Biochemist: A valine sits amid charged neighbours on a helix of our target, the mycobacterial addiction module toxin RelE.

The target sequence is: MADRDAQPWRIELSKEVDQWLDTLPLKAKAQAVRALDLLSERGTELGMPHSRKLADRLWELRFRCERVNQRITSTVEPKRRIITLTTFGKQRNNKRKEVQRARNVLRRHRGDSR

The starting minibinder is: EEEMTREELKKEYKELEKELEEVYKLIERREKSAKKGSGSSKFSPFMYRLAAEFEREMEKLLEKLKQ

Predicted complex (target, then binder):
């Protein structure tokens, strides 16, 4: 309640996440928007089941998108910014591959910031 | 492509209307927060585009109901 008076977190959409959002049917877009809105409101205070730390400076936002358990990975930057990186639908055997892909994207993002 | 009945069209319209109301509630909350703080979120323009997309789909359903 008290922290709701703070400014919302600025969500910056990567090209991948932005393009993915544009491909969604309307009801799925609304589900994704609600999840991102929750992330914007709660930021680093958002925890399980909605958010999970995957690795150093790498987080995943977790939400249902129609019939898919969707993930959006992100990293936190100064000035209350959250930078999205990748998105994927969770499958039985794809977690390790997708986490490594997100780590690679994060590494490139941090390198470009130099 | 199967033709929807008039009852199916009305039901879909009501579902889209309900979803659009939720999108406008989200927009309103973020606008109130932005007025108290500085800077806009890149996420907010997406919400407006989403609302417009819902409105366009609802207009299409209304045109079908007039036929």
């Amino acid at each position: 309640m008290a922290d709701r008076d703070a400014q919302p977190w600025r969500i910056e959409l990567s090209k991948e996440v932005d393009q993915w959002l544009d491909t969604l049917p309307l009801k799925a877009k609304a589900q994704a928007v609600r999840a991102l809105d929750l992330l914007s409101e709660r930021g680093t205070e958002l925890g399980m089941p909605h958010s999970r730390k995957l690795a150093d400076r790498l987080w995943e936002l977790r939400f249902r998108c129609e019939r898919v358990n969707q993930r959006i990975t992100s990293t936190v930057e100064p000035k209350r910014r959250i930078i999205t990186l990748t998105t994927f639908g969770k499958q039985r055997n794809n977690k390790r591959k997708e986490v490594q892909r997100a780590r690679n994207v994060l590494r490139r993002h941090r390198g470009d910031s130099r | 492509e199967e033709e929807m009945t008039r009852e199916e069209l009305k039901k879909e319209y009501k579902e889209l209307e309900k979803e659009l109301e939720e999108v406008y509630k989200l927009i309103e909350r973020r606008e109130k927060s932005a007025k108290k703080g500085s800077g806009s979120s890149k996420f907010s323009p997406f919400m407006y585009r989403l609302a417009a997309e819902f409105e366009r789909e609802m207009e299409k359903l209304l045109e079908k109901l007039k036929q």

How do they meet?

Structural biologist: That valine is target V33. The binder's second helix and preceding loop cover it with hydrophobic side chains, while its first helix forms salt bridges with target K27, R34 and D37. Every structure and every effect on binding here is computed, not measured. Each round of swaps is compared with the reference, the leading design at that point.

Biochemist: What does S41M+F43I do in the binder's loop?

Structural biologist: Predicted binding hardly changes, so the reference stays. Binder F43 lies against target V33, L36 and D37, whereas the smaller isoleucine only grazes that area. Methionine, like the serine, merely brushes target I11. Binder R29 gains a salt bridge to target E41, which may compensate.

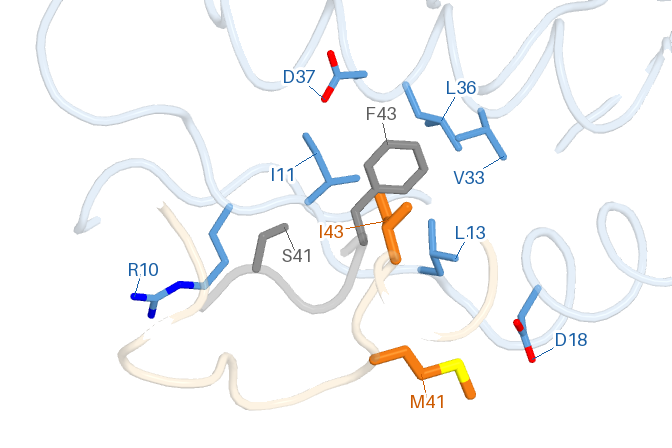
S41M+F43I near target I11, V33 and L36, with old side chains gray, new ones orange and target residues blue. Only one of the repeated predictions is pictured each time, with dashes for its possible hydrogen bonds; the text follows the consensus of the predictions, so the two can differ.

Biochemist: And M47A+F54L, in the second helix?

Structural biologist: That is a poorer predicted binder, and is dropped. Binder M47 covered target V33 and D37, and F54 covered target L26 and A30. The variant cannot be placed reliably. Both swaps remove nonpolar surface, but their effects cannot be separated here.

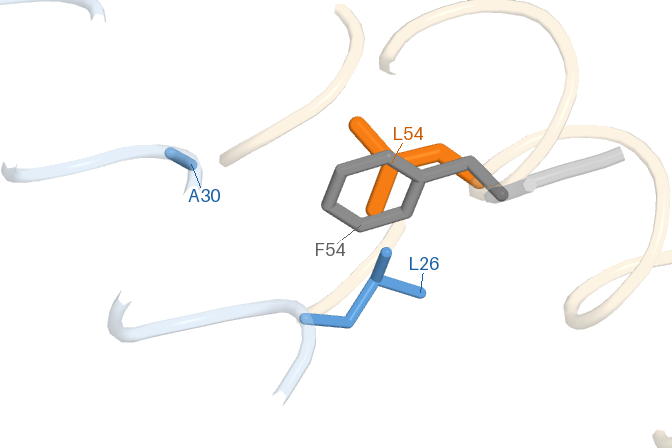
F54L beside target L26 and A30.

Biochemist: What about L26I+G39D, in the first helix and loop?

Structural biologist: The pair is predicted to boost binding and becomes the reference. Isoleucine rests against target R34 and D37 just as leucine did. Glycine skimmed target R10, while aspartate has no lasting partner. These contacts don't explain the gain.

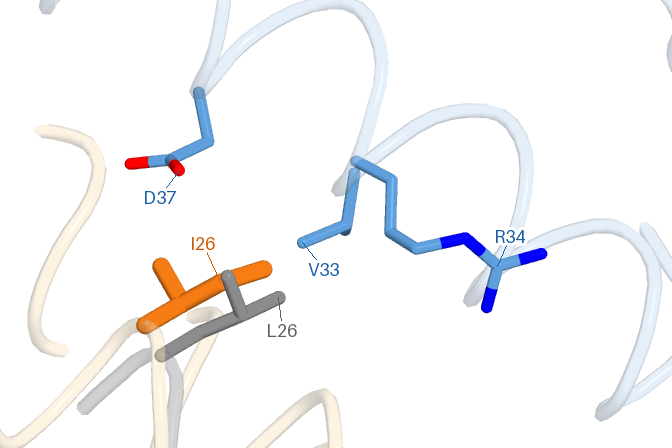
L26I with target V33, R34 and D37.

Biochemist: How does L50K+F54L fare?

Structural biologist: It is predicted to destabilize the complex severely, and is discarded. Binder L50, in the second helix, lay against target K29 and V33. No dependable arrangement emerges for the variant. Lysine plausibly brings unwelcome charge to a greasy spot, although F54L also removes the ring covering target L26 and A30.

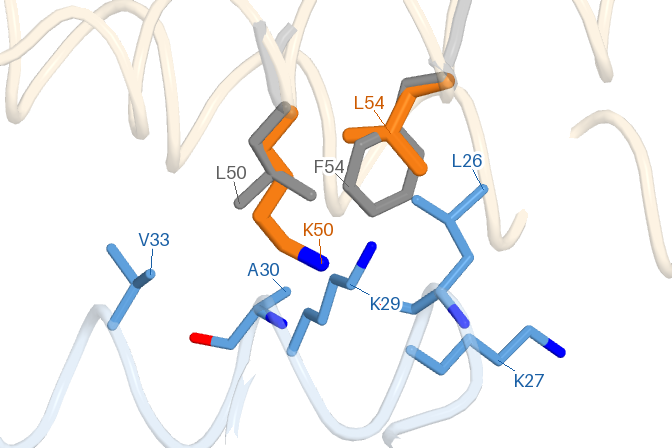
L50K+F54L laid onto the earlier pose, near target L26, K29, A30 and V33.

Biochemist: And S40F+E53R?

Structural biologist: A much poorer predicted binder, with no trustworthy placement, so the reference holds. The binder's loop serine touched target R10, and its second-helix E53 touched target L26 and formed a salt bridge with K29. Arginine could repel that lysine, but the bulky phenylalanine might also be responsible.

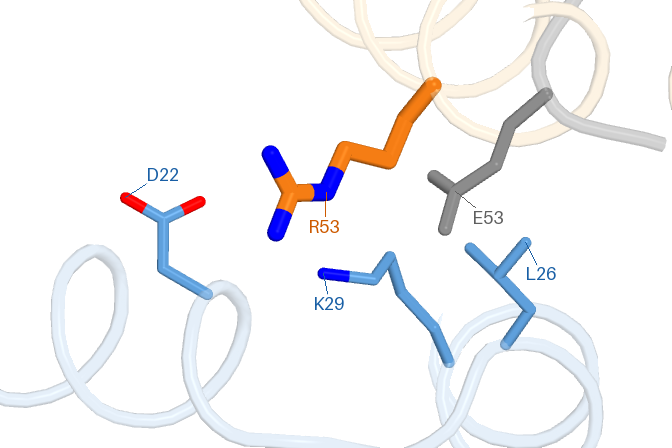
E53R near target L26 and K29.

Biochemist: What comes of R30K+F43Y?

Structural biologist: Predicted binding is about level, and neither is kept. In the first helix, lysine retains arginine's hydrogen bond to target S40 and forms a salt bridge with D37. The loop tyrosine keeps target L36, gives up V33 and hydrogen-bonds to the D37 backbone, perhaps an even trade.

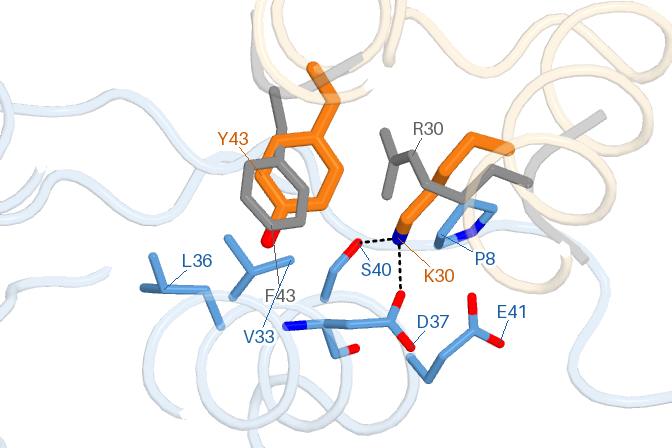
R30K+F43Y among target V33, L36, D37 and S40.

Biochemist: And K42R+E53Q?

Structural biologist: The complex is predicted to be about as stable, leaving the reference in place. Arginine, like lysine, only skims the target around I11. Glutamine still touches target L26 and replaces the salt bridge to K29 with a hydrogen bond, so a negative charge seems optional at binder position 53.

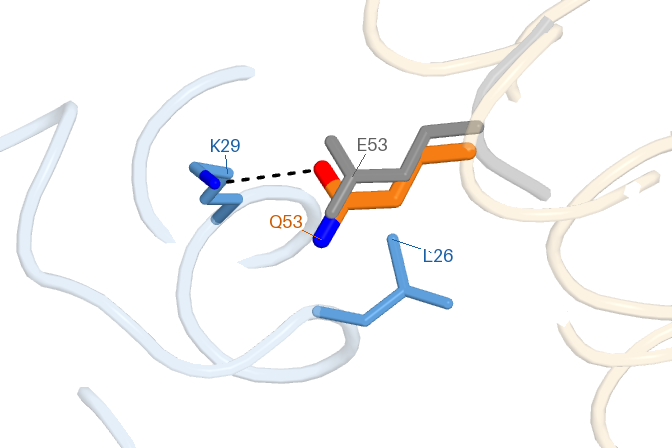
E53Q with target L26 and K29.

Biochemist: What does E19Y do in the first helix?

Structural biologist: It is predicted to stabilize the complex, and carries forward. The glutamate's salt bridge to target R34 goes, but tyrosine lies against target K27 and A30 and hydrogen-bonds to Q31. Binder E22 takes over the bridge to R34, and binder E15 settles against target K27. The likely benefit is added buried surface while the arginine keeps a partner.

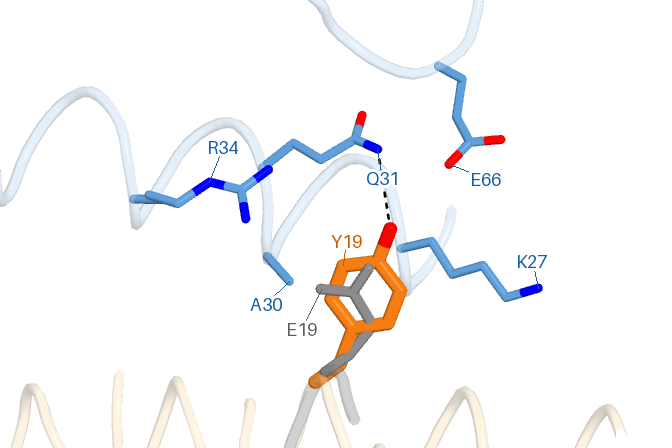
E19Y with target K27, A30, Q31 and R34.

Biochemist: And R29Y, further along that helix?

Structural biologist: This is predicted to diminish binding, so arginine stays. It formed salt bridges with target D37 and E41. Tyrosine instead leans on target R4 and hydrogen-bonds to its backbone, while binder F43 loses target V33. A neutral ring apparently cannot replace a positive charge facing those acids.

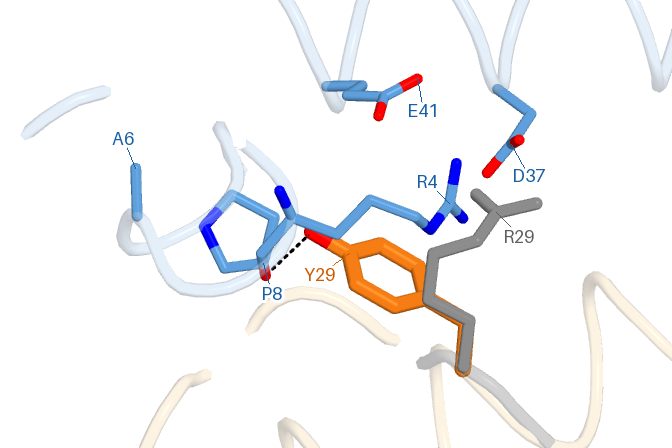
R29Y near target R4, D37 and E41.

Biochemist: What about S38W+K42S, both in the loop?

Structural biologist: That makes a better predicted binder, and the new reference. Binder S38 had no stable contact, whereas tryptophan spreads over target A6, Q7 and P8. Binder position 42 exchanges a salt bridge with target D18 for a hydrogen bond to the I11 backbone, and binder F43 slips off target V33. The broad ring is an appealing explanation, but either swap could contribute.

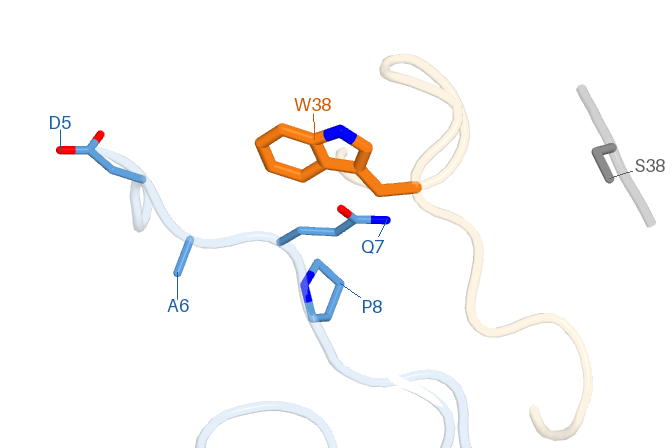
S38W by target A6, Q7 and P8, with the old binder laid onto the new pose.

Biochemist: How does L50W turn out?

Structural biologist: Predicted binding is sharply diminished, and leucine remains. It fitted against target K29, A30 and V33, whereas tryptophan misses A30. Binder F54 also loses that alanine, and binder Y19 loses its hydrogen bond to target Q31. The larger ring probably wedges its neighbours away.

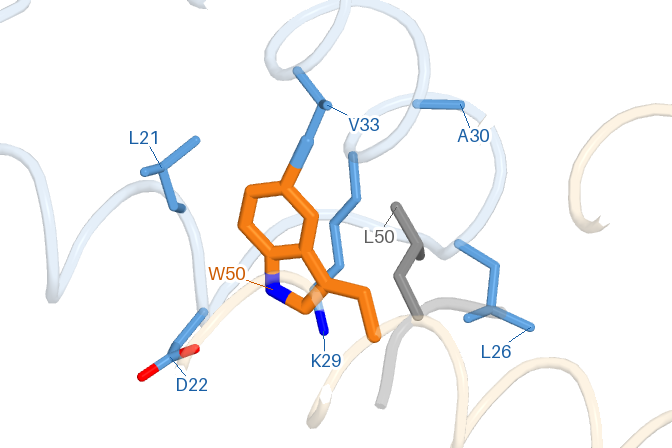
L50W with target K29, A30 and V33.

Biochemist: And R30H?

Structural biologist: It is a comparable predicted binder, and is not adopted. Arginine had a salt bridge to target D37 and a hydrogen bond to target S40; histidine only hydrogen-bonds to D37. Binder F43 regains target V33, while binder Y19, W38 and S42 each lose a little contact. Position 30 appears to accept various hydrogen-bond donors.

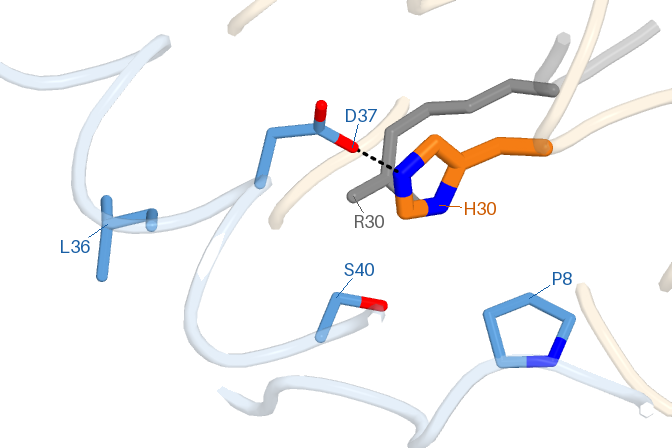
R30H near target D37 and S40.

Biochemist: What happens with I26Y+E53Y, one in each helix?

Structural biologist: They are predicted to destabilize the complex greatly, so both are left behind. Binder I26 sat against target D37, and binder E53 engaged target L26 and K29. With the tyrosines, the binder's position is uncertain. Crowding is plausible at either site.

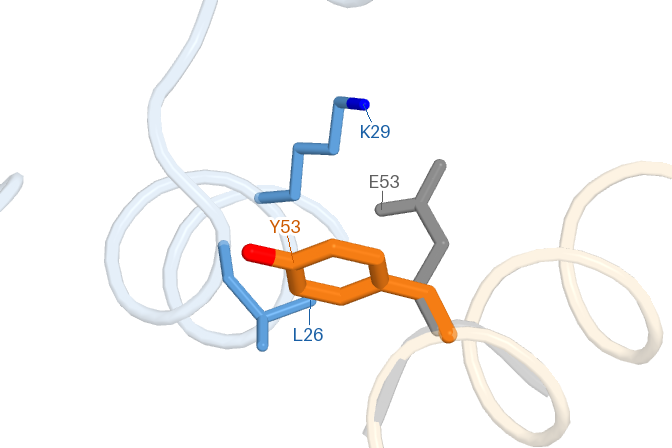
E53Y laid onto the earlier pose, beside target L26 and K29.

Biochemist: And S33F+R49K?

Structural biologist: Together they are predicted to boost binding, and the reference takes both. In the first helix, phenylalanine touches target P8 as serine did, but an aromatic face generally suits a proline ring better. In the second, arginine had no regular partner and lysine just grazes target D22. I suspect the phenylalanine, though it isn't tested alone.

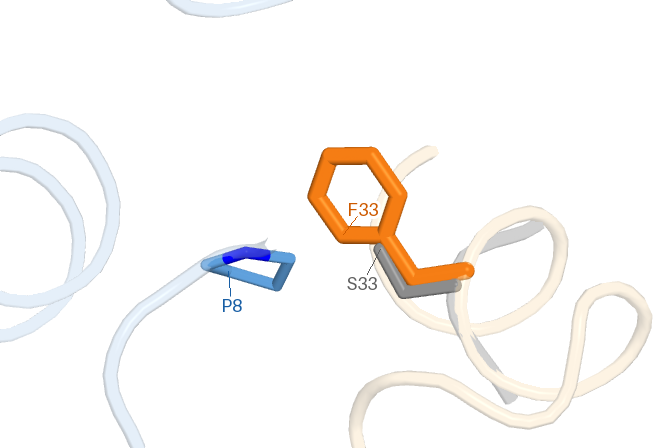
S33F against target P8.

Biochemist: What does S40A+M47A give?

Structural biologist: Little change in predicted stability, and no new reference. Binder position 40 brushes target R10 either way. Alanine loses methionine's hold on target V33, but binder I26 and F43 close in on that valine, and binder S41 hydrogen-bonds to the target's I11 backbone. M47 looks dispensable here, which casts suspicion on F54L in their earlier pairing.

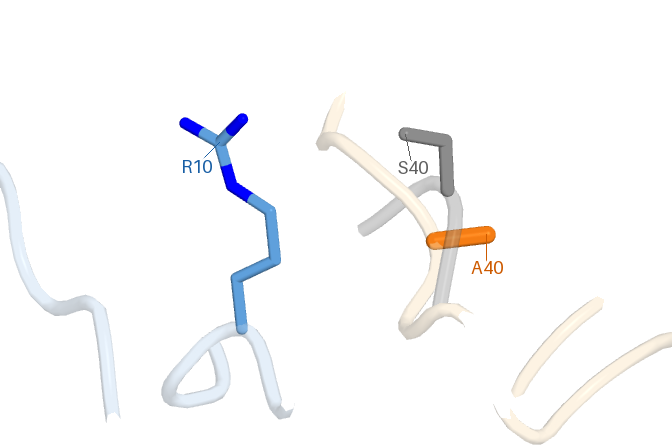
S40A near target R10.

Biochemist: And L50R?

Structural biologist: On its own it gives a far poorer predicted binder, which is rejected. Leucine nestled against target K29 and A30, while the arginine variant finds no convincing fit. Taken with lysine and tryptophan, this suggests the site wants a compact, uncharged side chain.

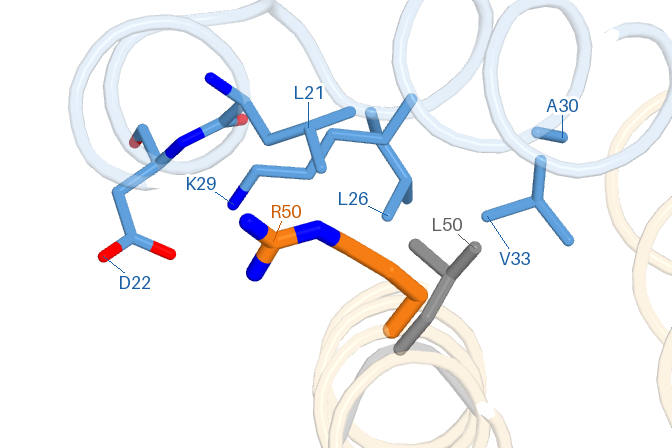
L50R laid onto the earlier pose, near target K29, A30 and V33.

Biochemist: What about E17S, in the first helix?

Structural biologist: Predicted binding is essentially unaffected, and the reference stands. Neither glutamate nor serine makes a persistent contact with the target, which probably explains the indifference.

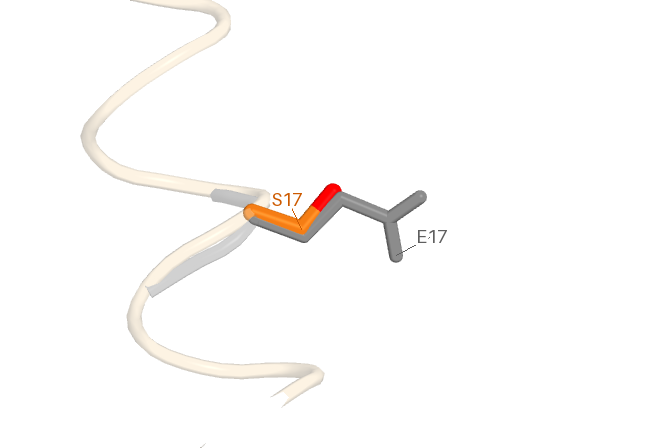
E17S, with no target residue close enough to be drawn.

Biochemist: And R29Y+F46S?

Structural biologist: The combination is predicted to diminish binding steeply, and is set aside. Tyrosine touches target R4 and E41 but forfeits the salt bridge to D37. In the second helix, F46 covered target L21, K29 and V33, which serine leaves untouched. A new bridge from binder K32 to target D5 doesn't make up for it. R29Y alone cost less in an earlier reference, so losing the phenylalanine probably adds harm.

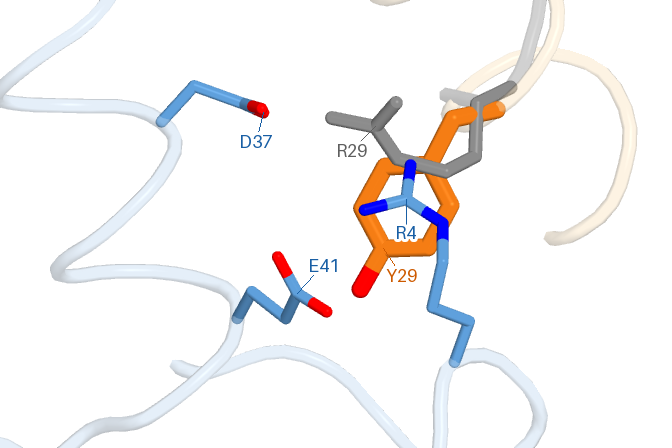
R29Y near target R4, D37 and E41.

Biochemist: Which design comes out on top?

Structural biologist: The one carrying E19Y+L26I+S33F+S38W+G39D+K42S+R49K. It is a far better predicted binder than the start, with a confidently modelled interface.

Its sequence is: EEEMTREELKKEYKELEKYLEEVYKIIERREKFAKKGWDSSSFSPFMYKLAAEFEREMEKLLEKLKQ

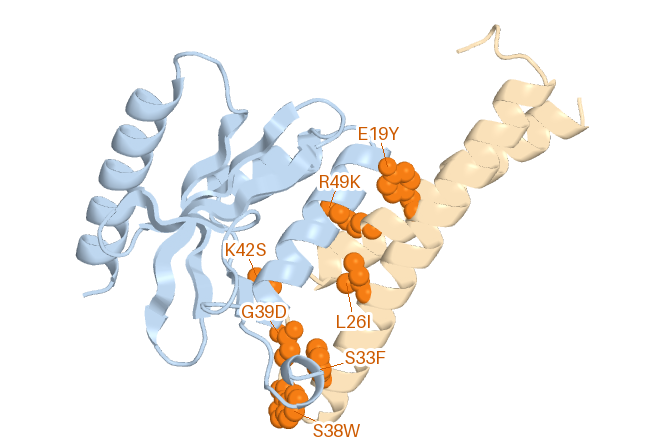
The final complex, with the target pale blue, the binder pale orange and side chains that differ from the start as orange spheres.

Biochemist: So what does this target want from a binder?

Structural biologist: The predictions favor a hydrophobic core of binder F46, L50 and F54 over target L21, L26, K29, A30 and V33. Leucine at 50 has the clearest support, since the phenylalanines change only alongside other swaps. Around that core they favor tyrosine at binder 19, across target K27, A30 and Q31, and arginine at binder 29, facing target D37. Aromatics at binder 33 and 38 cover the target's P8 loop, although each arrives with a companion swap.

The binder's acidic E12, E15 and E22 complement target K27 and R34. Binder 53 accepts glutamate or glutamine opposite target K29, binder 30 accepts several donors, and 17, 43 and 47 seem forgiving. The predictions argue against positive charge or extra bulk at binder 50 and tyrosine at 29. More tentatively, avoid shrinking binder F46 or F54, or putting arginine or tyrosine at 53.